# Designing a minibinder against a DUF7344 domain

A binder to this site must cover greasy leucine side chains while accommodating a cluster of arginines and a nearby aspartate, which are costly to strip of water. The surface is mostly helical and belongs to a DUF7344 domain-containing protein from Halobacteriales. All structures and binding effects described here are computed estimates, and none has been tested by experiment.

Target sequence: MLDDQLTVLANGHRRRLLLALTEESPQTIPTVATATVETDDGDQERAIAMHHMHLPQLEDHRLIDWEQETGEVAKGPQFDAIEPLLTTLTENHTVGPAGKPPD

Starting minibinder, 89 residues: MSSKEKKRIKAAVKIFKKLLKLAKKYGIGEKELTERFPEIIKSEKDINDVFEEFVKVFLEEAKKSGAYKKVLKDLLPVLQLMVEADDLQ

A model of the two together, with the target as the first chain:
């Protein structure tokens, strides 16, 4: 339903991953162990939230297929259902009426 | 102030103004939104985290009040601005 789709897309981390999948699938998401070693504390918190909240939620909506051991994320069986909304949300951002931002 | 920071603040102001109109229109969250805005401007909080809270509140109210389709249409421009702001974070 549209309200479920808007709820999913209200979070920037989920939105950015789904948009990345429209451009290229699969994507590789760093594991929590890798993020802990190589990143700042803020990046650790985002990696933990990604793995424990965002990826499970996207998988529950069948929007992604997530292989936790490899970190691979691909489009899931329901990805096509949300793709039109993703396109609508990016129309004025990426391709405006003239094909670029107004200046 | 940098050009990127100026654009981020402009985007945050745009999103805030639209959310404030919705808060006034539906009678929900105006005080909380106004109180949280300084955090966004000073870059103390992620723009998306704060505004996501209010998007969720509006969706919940839409289910309860029966104004569902109208609230959904009002939220699309807000989400489009949030997508625009993603590149500024």
């Amino acid at each position: 339903m549209l309200d479920d789709q808007l709820t999913v897309l209200a979070n920037g981390h989920r939105r950015r991953l789904l948009l990345a999948l429209t451009e290229e699938s699969p994507q590789t998401i760093p594991t929590v162990a890798t993020a802990t070693v190589e990143t700042d504390d803020g990046d650790q918190e985002r990696a933990i939230a990604m793995h424990h909240m965002h990826l499970p939620q996207l998988e529950d909506h069948r929007l992604i297929d997530w292989e936790q051991e490899t970190g691979e994320v691909a489009k899931g069986p329901q990805f096509d259902a949300i793709e039109p909304l993703l396109t609508t949300l990016t129309e004025n951002h990426t391709v405006g009426p003239a094909g670029k931002p107004p200046d | 102030m940098s050009s990127k920071e100026k654009k981020r603040i402009k985007a945050a102001v745009k999103i805030f103004k639209k959310l404030l109109k919705l808060a006034k229109k539906y009678g929900i969250g105006e005080k909380e939104l106004t109180e949280r805005f300084p955090e966004i401007i000073k870059s103390e909080k992620d723009i998306n985290d704060v505004f996501e809270e209010f998007v969720k509140v509006f969706l919940e109210e839409a289910k309860k009040s029966g104004a569902y389709k109208k609230v959904l249409k009002d939220l699309l421009p807000v989400l489009q601005l949030m997508v625009e702001a993603d590149d500024l974070q």

The binder docks through its third and fourth helices. Mutated positions always belong to the binder, and each mutant is compared with the incumbent, the best design so far.

## E to N at position 52, L to Q at 59, D to S at 86

In helix 3, E52 lies against target A10, hydrogen-bonds to N11 and forms a salt bridge with R14, while L59 grazes target D3 and T7. In helix 4, D86 pairs with target R15 and R16.

The mutant is expected to be a much weaker binder and has no reliable docked model. Removing the acidic partners of the arginines is a plausible cause, though the mutations cannot be separated.

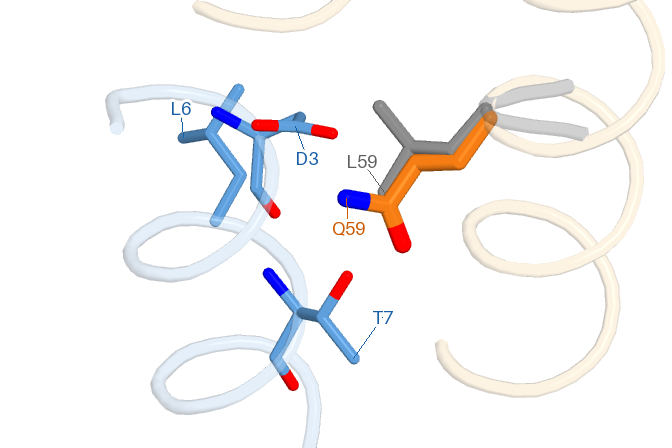
L to Q at 59, overlaid on the earlier pose near target D3, L6 and T7, with the old side chain gray, the new one orange and target residues blue. Throughout, dashed lines are the polar contacts of just the one model drawn; the text counts only contacts that most of the models share.

## E to Y at position 84

E84, in helix 4, rests against target H93. Predicted affinity increases with the mutation, and this mutant becomes the incumbent.

Y84 keeps H93 and reaches K100, P101 and P102 in the target's tail. The pose shifts, bringing binder Q80 and L81 against P102 too. Aromatic rings pack well on proline, which may explain the gain.

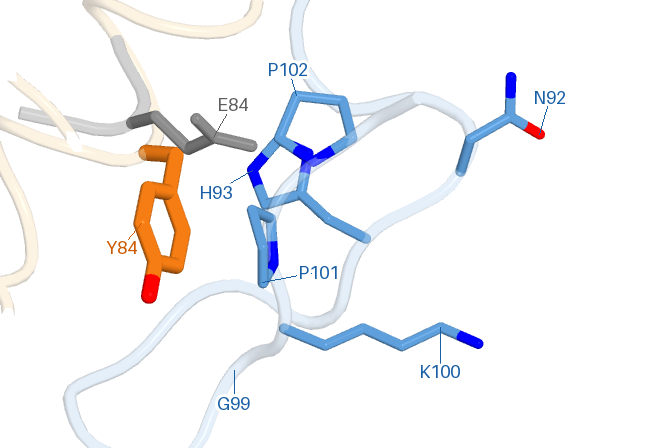
E to Y at 84, with target H93, K100, P101 and P102.

## E to F at position 52, Q to H at 80

E52 now contacts target A10 and N11 and hydrogen-bonds to the G12 backbone. Q80, in helix 4, bonds to the backbone of target T88 and touches L89 and P102.

The pair is predicted to be severely damaging, and the docking becomes uncertain. Phenylalanine cannot replace the hydrogen bonding of E52, but H80 may share the blame.

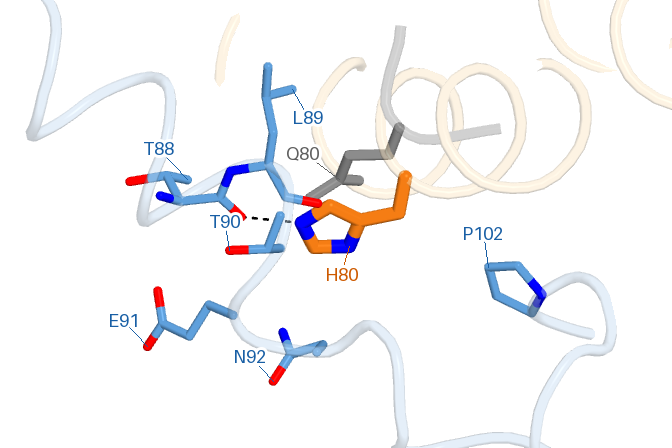
Q to H at 80, with target T88, L89 and P102.

## Y to L at position 68, L to I at 76

Both positions are in helix 4. Y68 lies on target D3 and hydrogen-bonds to its backbone, while L76 only brushes target L6, L85 and L89. Together the mutations are predicted to strengthen binding greatly, and both are carried forward.

L68 hardly reaches D3, and I76 settles on target L85. In the shifted pose, binder D46 and N48 gain hydrogen bonds to target H13 and the G12 backbone, although some packing on L6 and A10 is lost. The benefit may come from reseating the whole binder, and neither mutation can claim it alone.

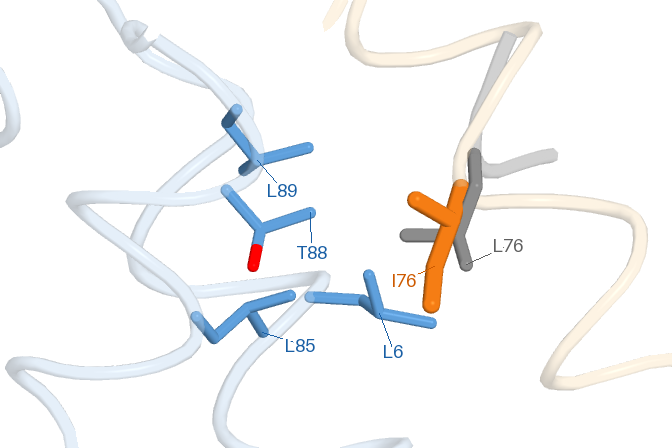
L to I at 76, with target L6, L85, T88 and L89.

## V to I at position 55

V55, in helix 3, sits on target A10. The mutation is predicted to weaken binding, so valine stays.

I55 still touches A10, but the new hydrogen bonds from binder D46 and N48 disappear, despite added packing elsewhere. The extra carbon may wedge a close-fitting helix slightly away.

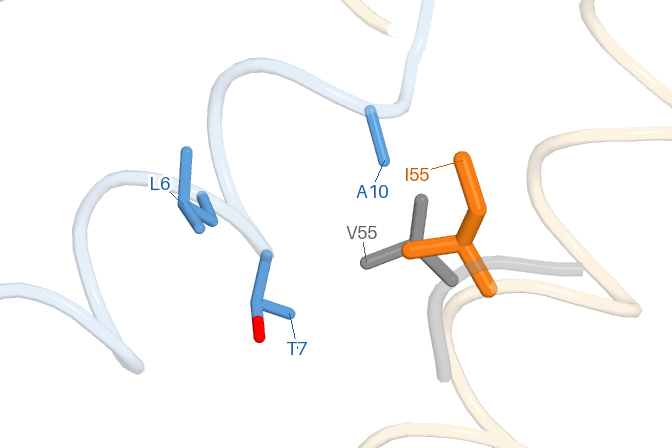
V to I at 55, with target L6, T7 and A10.

## Y to E at position 84

Y84 now leans on target P101 and P102. Reverting it is predicted to be tolerated, with essentially no change, and the incumbent keeps tyrosine.

E84 only skims target H93. The tail contacts apparently matter less since the binder shifted, showing how a residue's value can depend on its background.

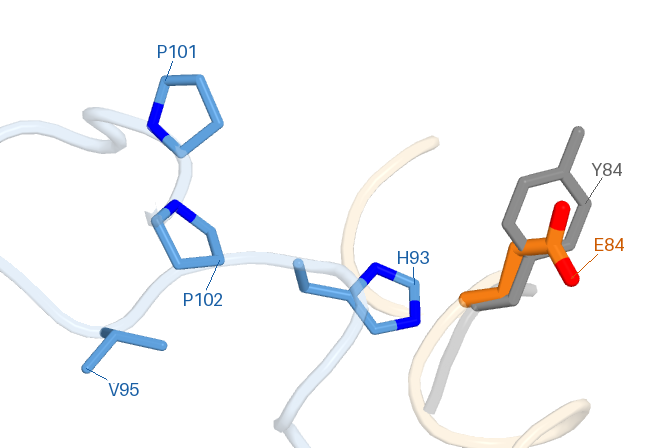
Y to E at 84, with target H93, P101 and P102.

## L to A at position 72, V to F at 83

Along helix 4, L72 covers target L2 and D3, and V83 meets target R15 and L89. Predicted affinity decreases sharply for this mutant.

A72 scarcely reaches target L2 and L6, while F83 lands on L19 and T90 instead of valine's partners. Binder D87 also loses a hydrogen bond to target H93. Underfilling one spot, overfilling the other, or both could be responsible.

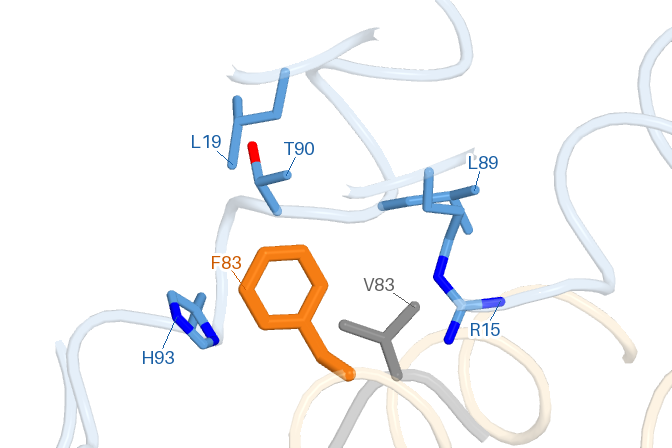
V to F at 83, with target R15, L19, L89 and T90.

## N to S at position 48

N48, in helix 3, touches target N11 and H13 and bonds to the G12 backbone. Predicted affinity is about unchanged with serine, and the incumbent stands.

S48 hydrogen-bonds to target R15 in a shifted pose, while binder D46 and D49 lose their bonds to H13 and N11. One polar arrangement seems to substitute for another.

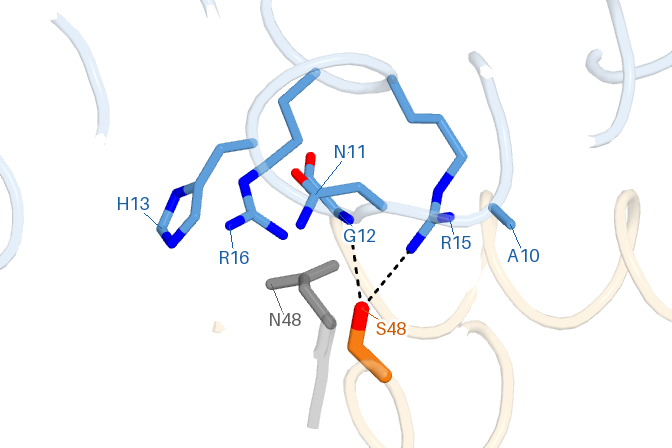
N to S at 48, with target N11, G12, H13 and R15.

## L to M at position 81, V to T at 83

L81, in helix 4, touches target P101, and V83 contacts target R15 and L89. The combination is predicted to be tolerated without a gain, so it is not kept.

M81 has no lasting target contact. T83, similar in shape to valine, stays against R15 and adds a hydrogen bond, perhaps offsetting the lost L89 packing.

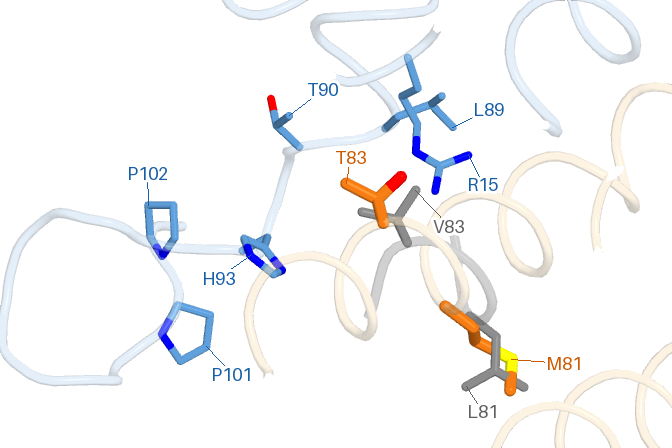
V to T at 83 and L to M at 81, with target R15, L89 and P101.

## N to H at position 48, I to E at 76

N48 lies along target N11, G12 and H13, and I76 rests on target L85. This mutant is expected to be a far weaker binder, with no dependable pose.

Placing a carboxylate among leucines is probably costly, although the bulkier H48 could also disturb its polar surroundings.

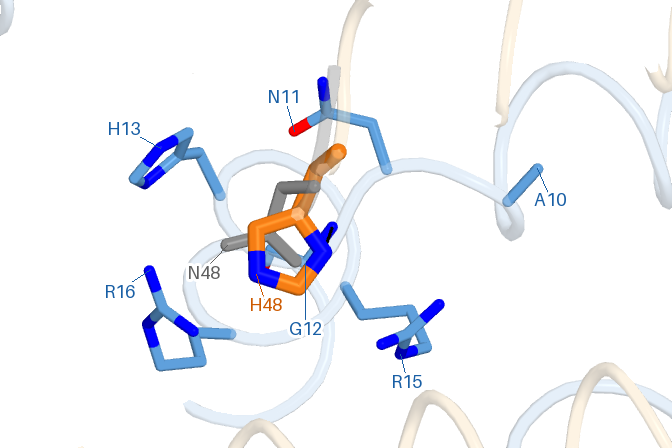
N to H at 48, with target N11, G12, H13 and R15.

## K to E at position 14

Binder K14, in helix 1, makes no persistent contact with the target. The charge reversal is predicted to be neutral and is not retained. E14 also stays clear of the target, which probably explains the indifference.

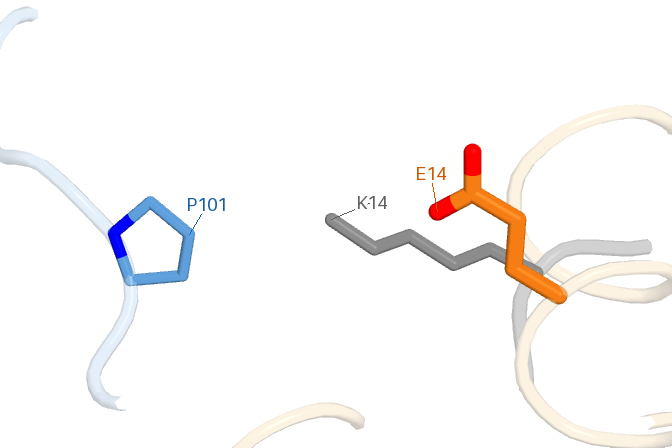
K to E at 14, with target P101.

## L to F at position 75, Q to I at 80

L75, in helix 4, lies on target L6. Q80 bonds to the target's T88 backbone and touches L89 and P102. The mutations are predicted to weaken binding substantially.

F75 keeps L6, but I80 trades the glutamine's partners for target N92, and binder I76 comes off L85. Added bulk or branching may keep helix 4 from lying flush against the leucines.

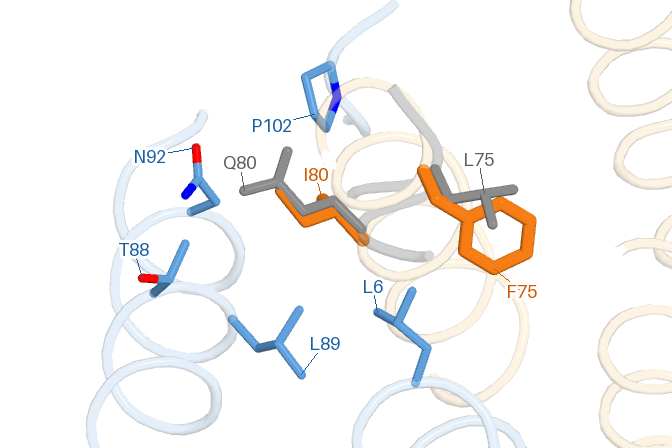
Q to I at 80 and L to F at 75, with target L6, L89 and N92.

## L to P at position 72, L to K at 79

L72 contacts target L2 and D3, while L79, further along helix 4, covers target L6 and L89. The pair is predicted to be highly damaging, leaving no trustworthy model of the complex.

Proline tends to break helices, and lysine would bring a charge into the hydrophobic patch. Either could account for the loss.

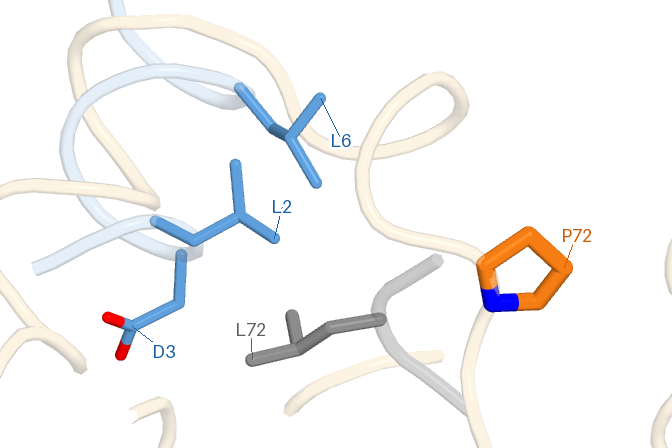
L to P at 72, overlaid on the earlier pose near target L2, D3 and L6.

## L to F at position 72

Here the leucine against target L2 and D3 changes alone. Predicted affinity decreases by a large margin.

F72 reaches target L2, L6 and L85, but the pose moves and binder D46 and N48 lose their bonds to target H13 and G12. New polar contacts, including a D46 salt bridge with target R16, evidently do not compensate. The rigid ring may win local packing at the expense of overall fit.

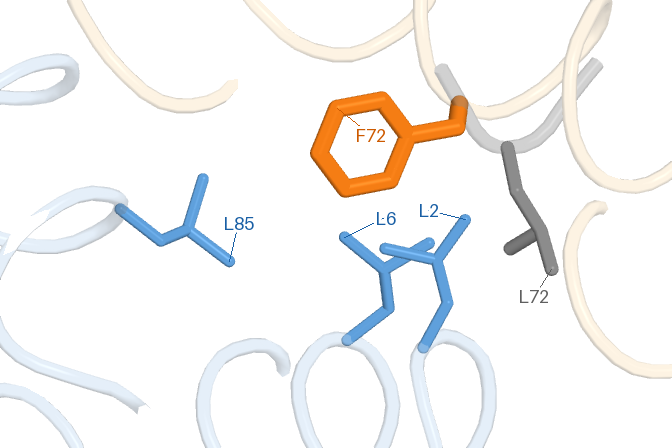
L to F at 72, with the old binder overlaid on the new pose near target L2, L6 and L85.

## L to E at position 72, D to E at 74, L to M at 79

L72 touches target L2 and D3, D74 in the same helix has no stable target contact, and L79 meets target L6 and L89. This mutant is expected to be a stronger binder and takes over as the incumbent.

M79 keeps both leucines and extends to target L9 and A10, suggesting that its flexible chain fills the patch better. E74 remains out of contact. E72 still touches L2 but puts a like charge near D3. Methionine is the likeliest contributor, though no mutant isolates it.

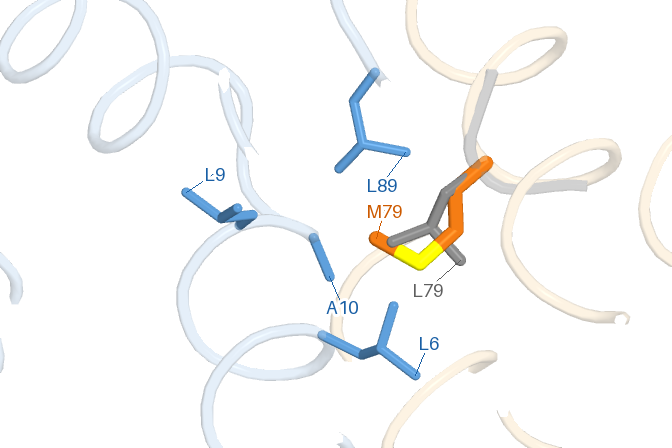
L to M at 79, with target L6, L9, A10 and L89.

## N to D at position 48, Q to M at 80, D to A at 87

N48 hydrogen-bonds to target G12 and H13, Q80 contacts target T88 and L89, and D87 in helix 4 touches target H93. Predicted affinity holds roughly level, leaving the incumbent in place.

D48 forms salt bridges with target R15 and R16, M80 lies on L89 and P102, and A87 loses contact. Binder D46 and D49 give up their hydrogen bonds, so gains and losses may cancel.

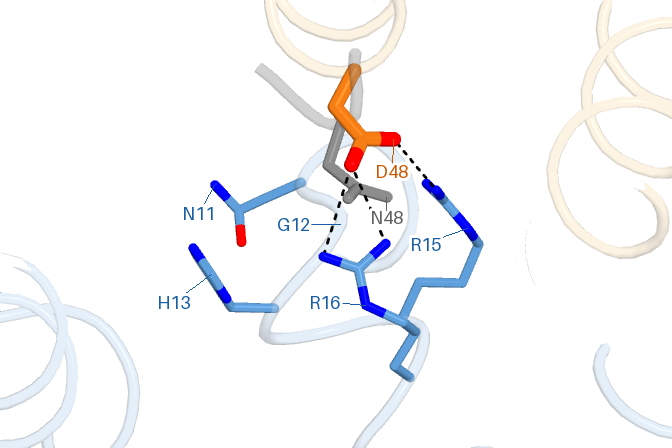
N to D at 48, with target G12, H13, R15 and R16.

## Q to M at position 80

Q80 bonds to the backbone of target T88 and rests on L89. Methionine alone is predicted to be tolerated, with no clear advantage, and glutamine stays.

M80 lies against both T88 and L89. The hydrogen bond therefore looks dispensable when a long, unbranched chain covers the same area.

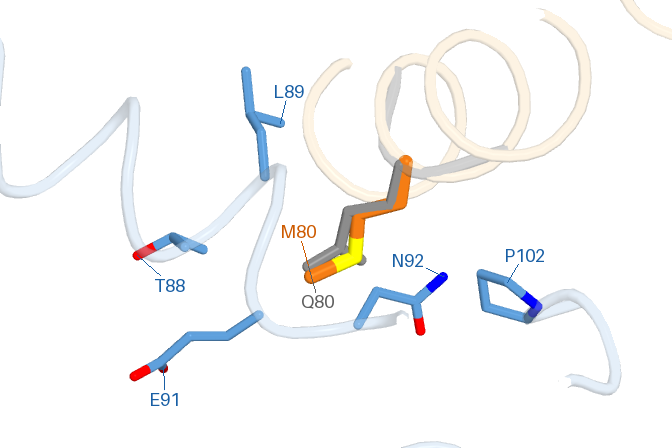
Q to M at 80, with target T88 and L89.

## P to A at position 38, P to G at 77, Q to M at 80

P38 in helix 2 and P77 in helix 4 have no consistent target contact, while Q80 meets target T88 and L89. The mutant is predicted to weaken binding and is set aside.

A38 and G77 remain off the interface, M80 touches L89, and binder L75 leaves target L6. Since M80 alone is neutral in the predictions, the proline replacements are the suspects, perhaps through altered helix shape or flexibility.

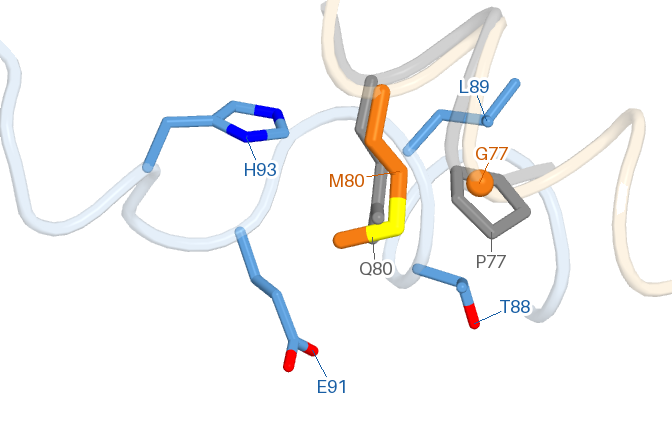
Q to M at 80 and P to G at 77, with target T88 and L89.

## I to W at position 76, V to I at 83, D to N at 87

I76 sits on target L85, V83 fits among target R15, L89, T90 and H93, and D87 touches H93. This mutant is expected to be a weaker binder.

W76 spreads across target L6, L85 and L89, but I83 keeps only R15 and L89, and N87 loses contact. Larger side chains may lift this end of the helix away from H93, though their separate effects are unknown.

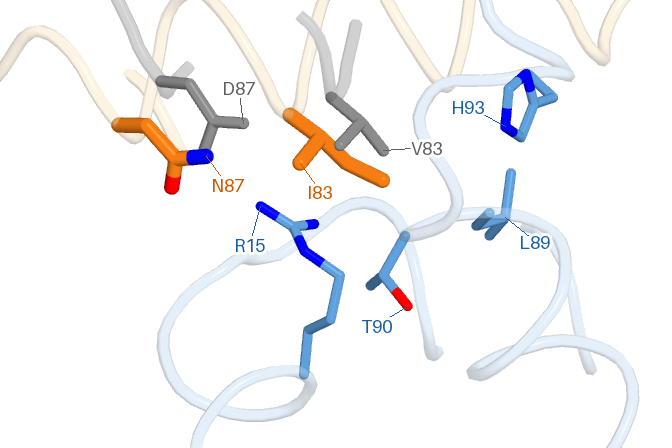
V to I at 83 and D to N at 87, with target R15, L89, T90 and H93.

## The final design

The best design overall carries Y to L at 68, L to E at 72, D to E at 74, L to I at 76, L to M at 79 and E to Y at 84. Its interface is modelled with confidence, and it is expected to be a much stronger binder than the starting design.

Final sequence: MSSKEKKRIKAAVKIFKKLLKLAKKYGIGEKELTERFPEIIKSEKDINDVFEEFVKVFLEEAKKSGALKKVEKELIPVMQLMVYADDLQ

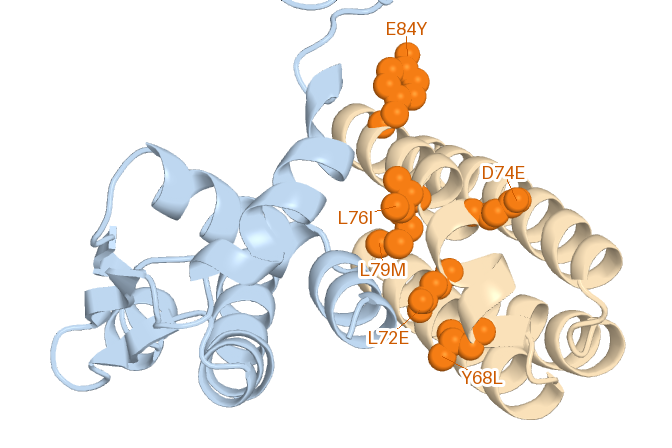
The whole final complex, with the target pale blue, the binder pale orange and side chains that differ from the start as orange spheres.

## What this target wants

The predictions favor moderately sized nonpolar side chains over the target's leucines: L75 on L6, I76 on L85, and M79 across L6, L9, A10 and L89. Binder V55 suits target A10, and position 83 does well with a small branched residue. Position 80 accepts glutamine or methionine.

Around this patch, the favored design is polar. Binder E52 pairs with target R14, D86 with R15 and R16, and K63 with D3. Binder D46, N48 and D49 hydrogen-bond to the stretch from target N11 to H13, although serine or aspartate can serve at 48.

The predictions disfavor extra bulk at 55 and phenylalanine at 72, even though that ring touches more of the target. Combined mutations also caution against charges at 76 or 79, removing the acids at 52 and 86, large rings at 75, 76 or 83, proline at 72, and replacing the existing prolines at 38 and 77.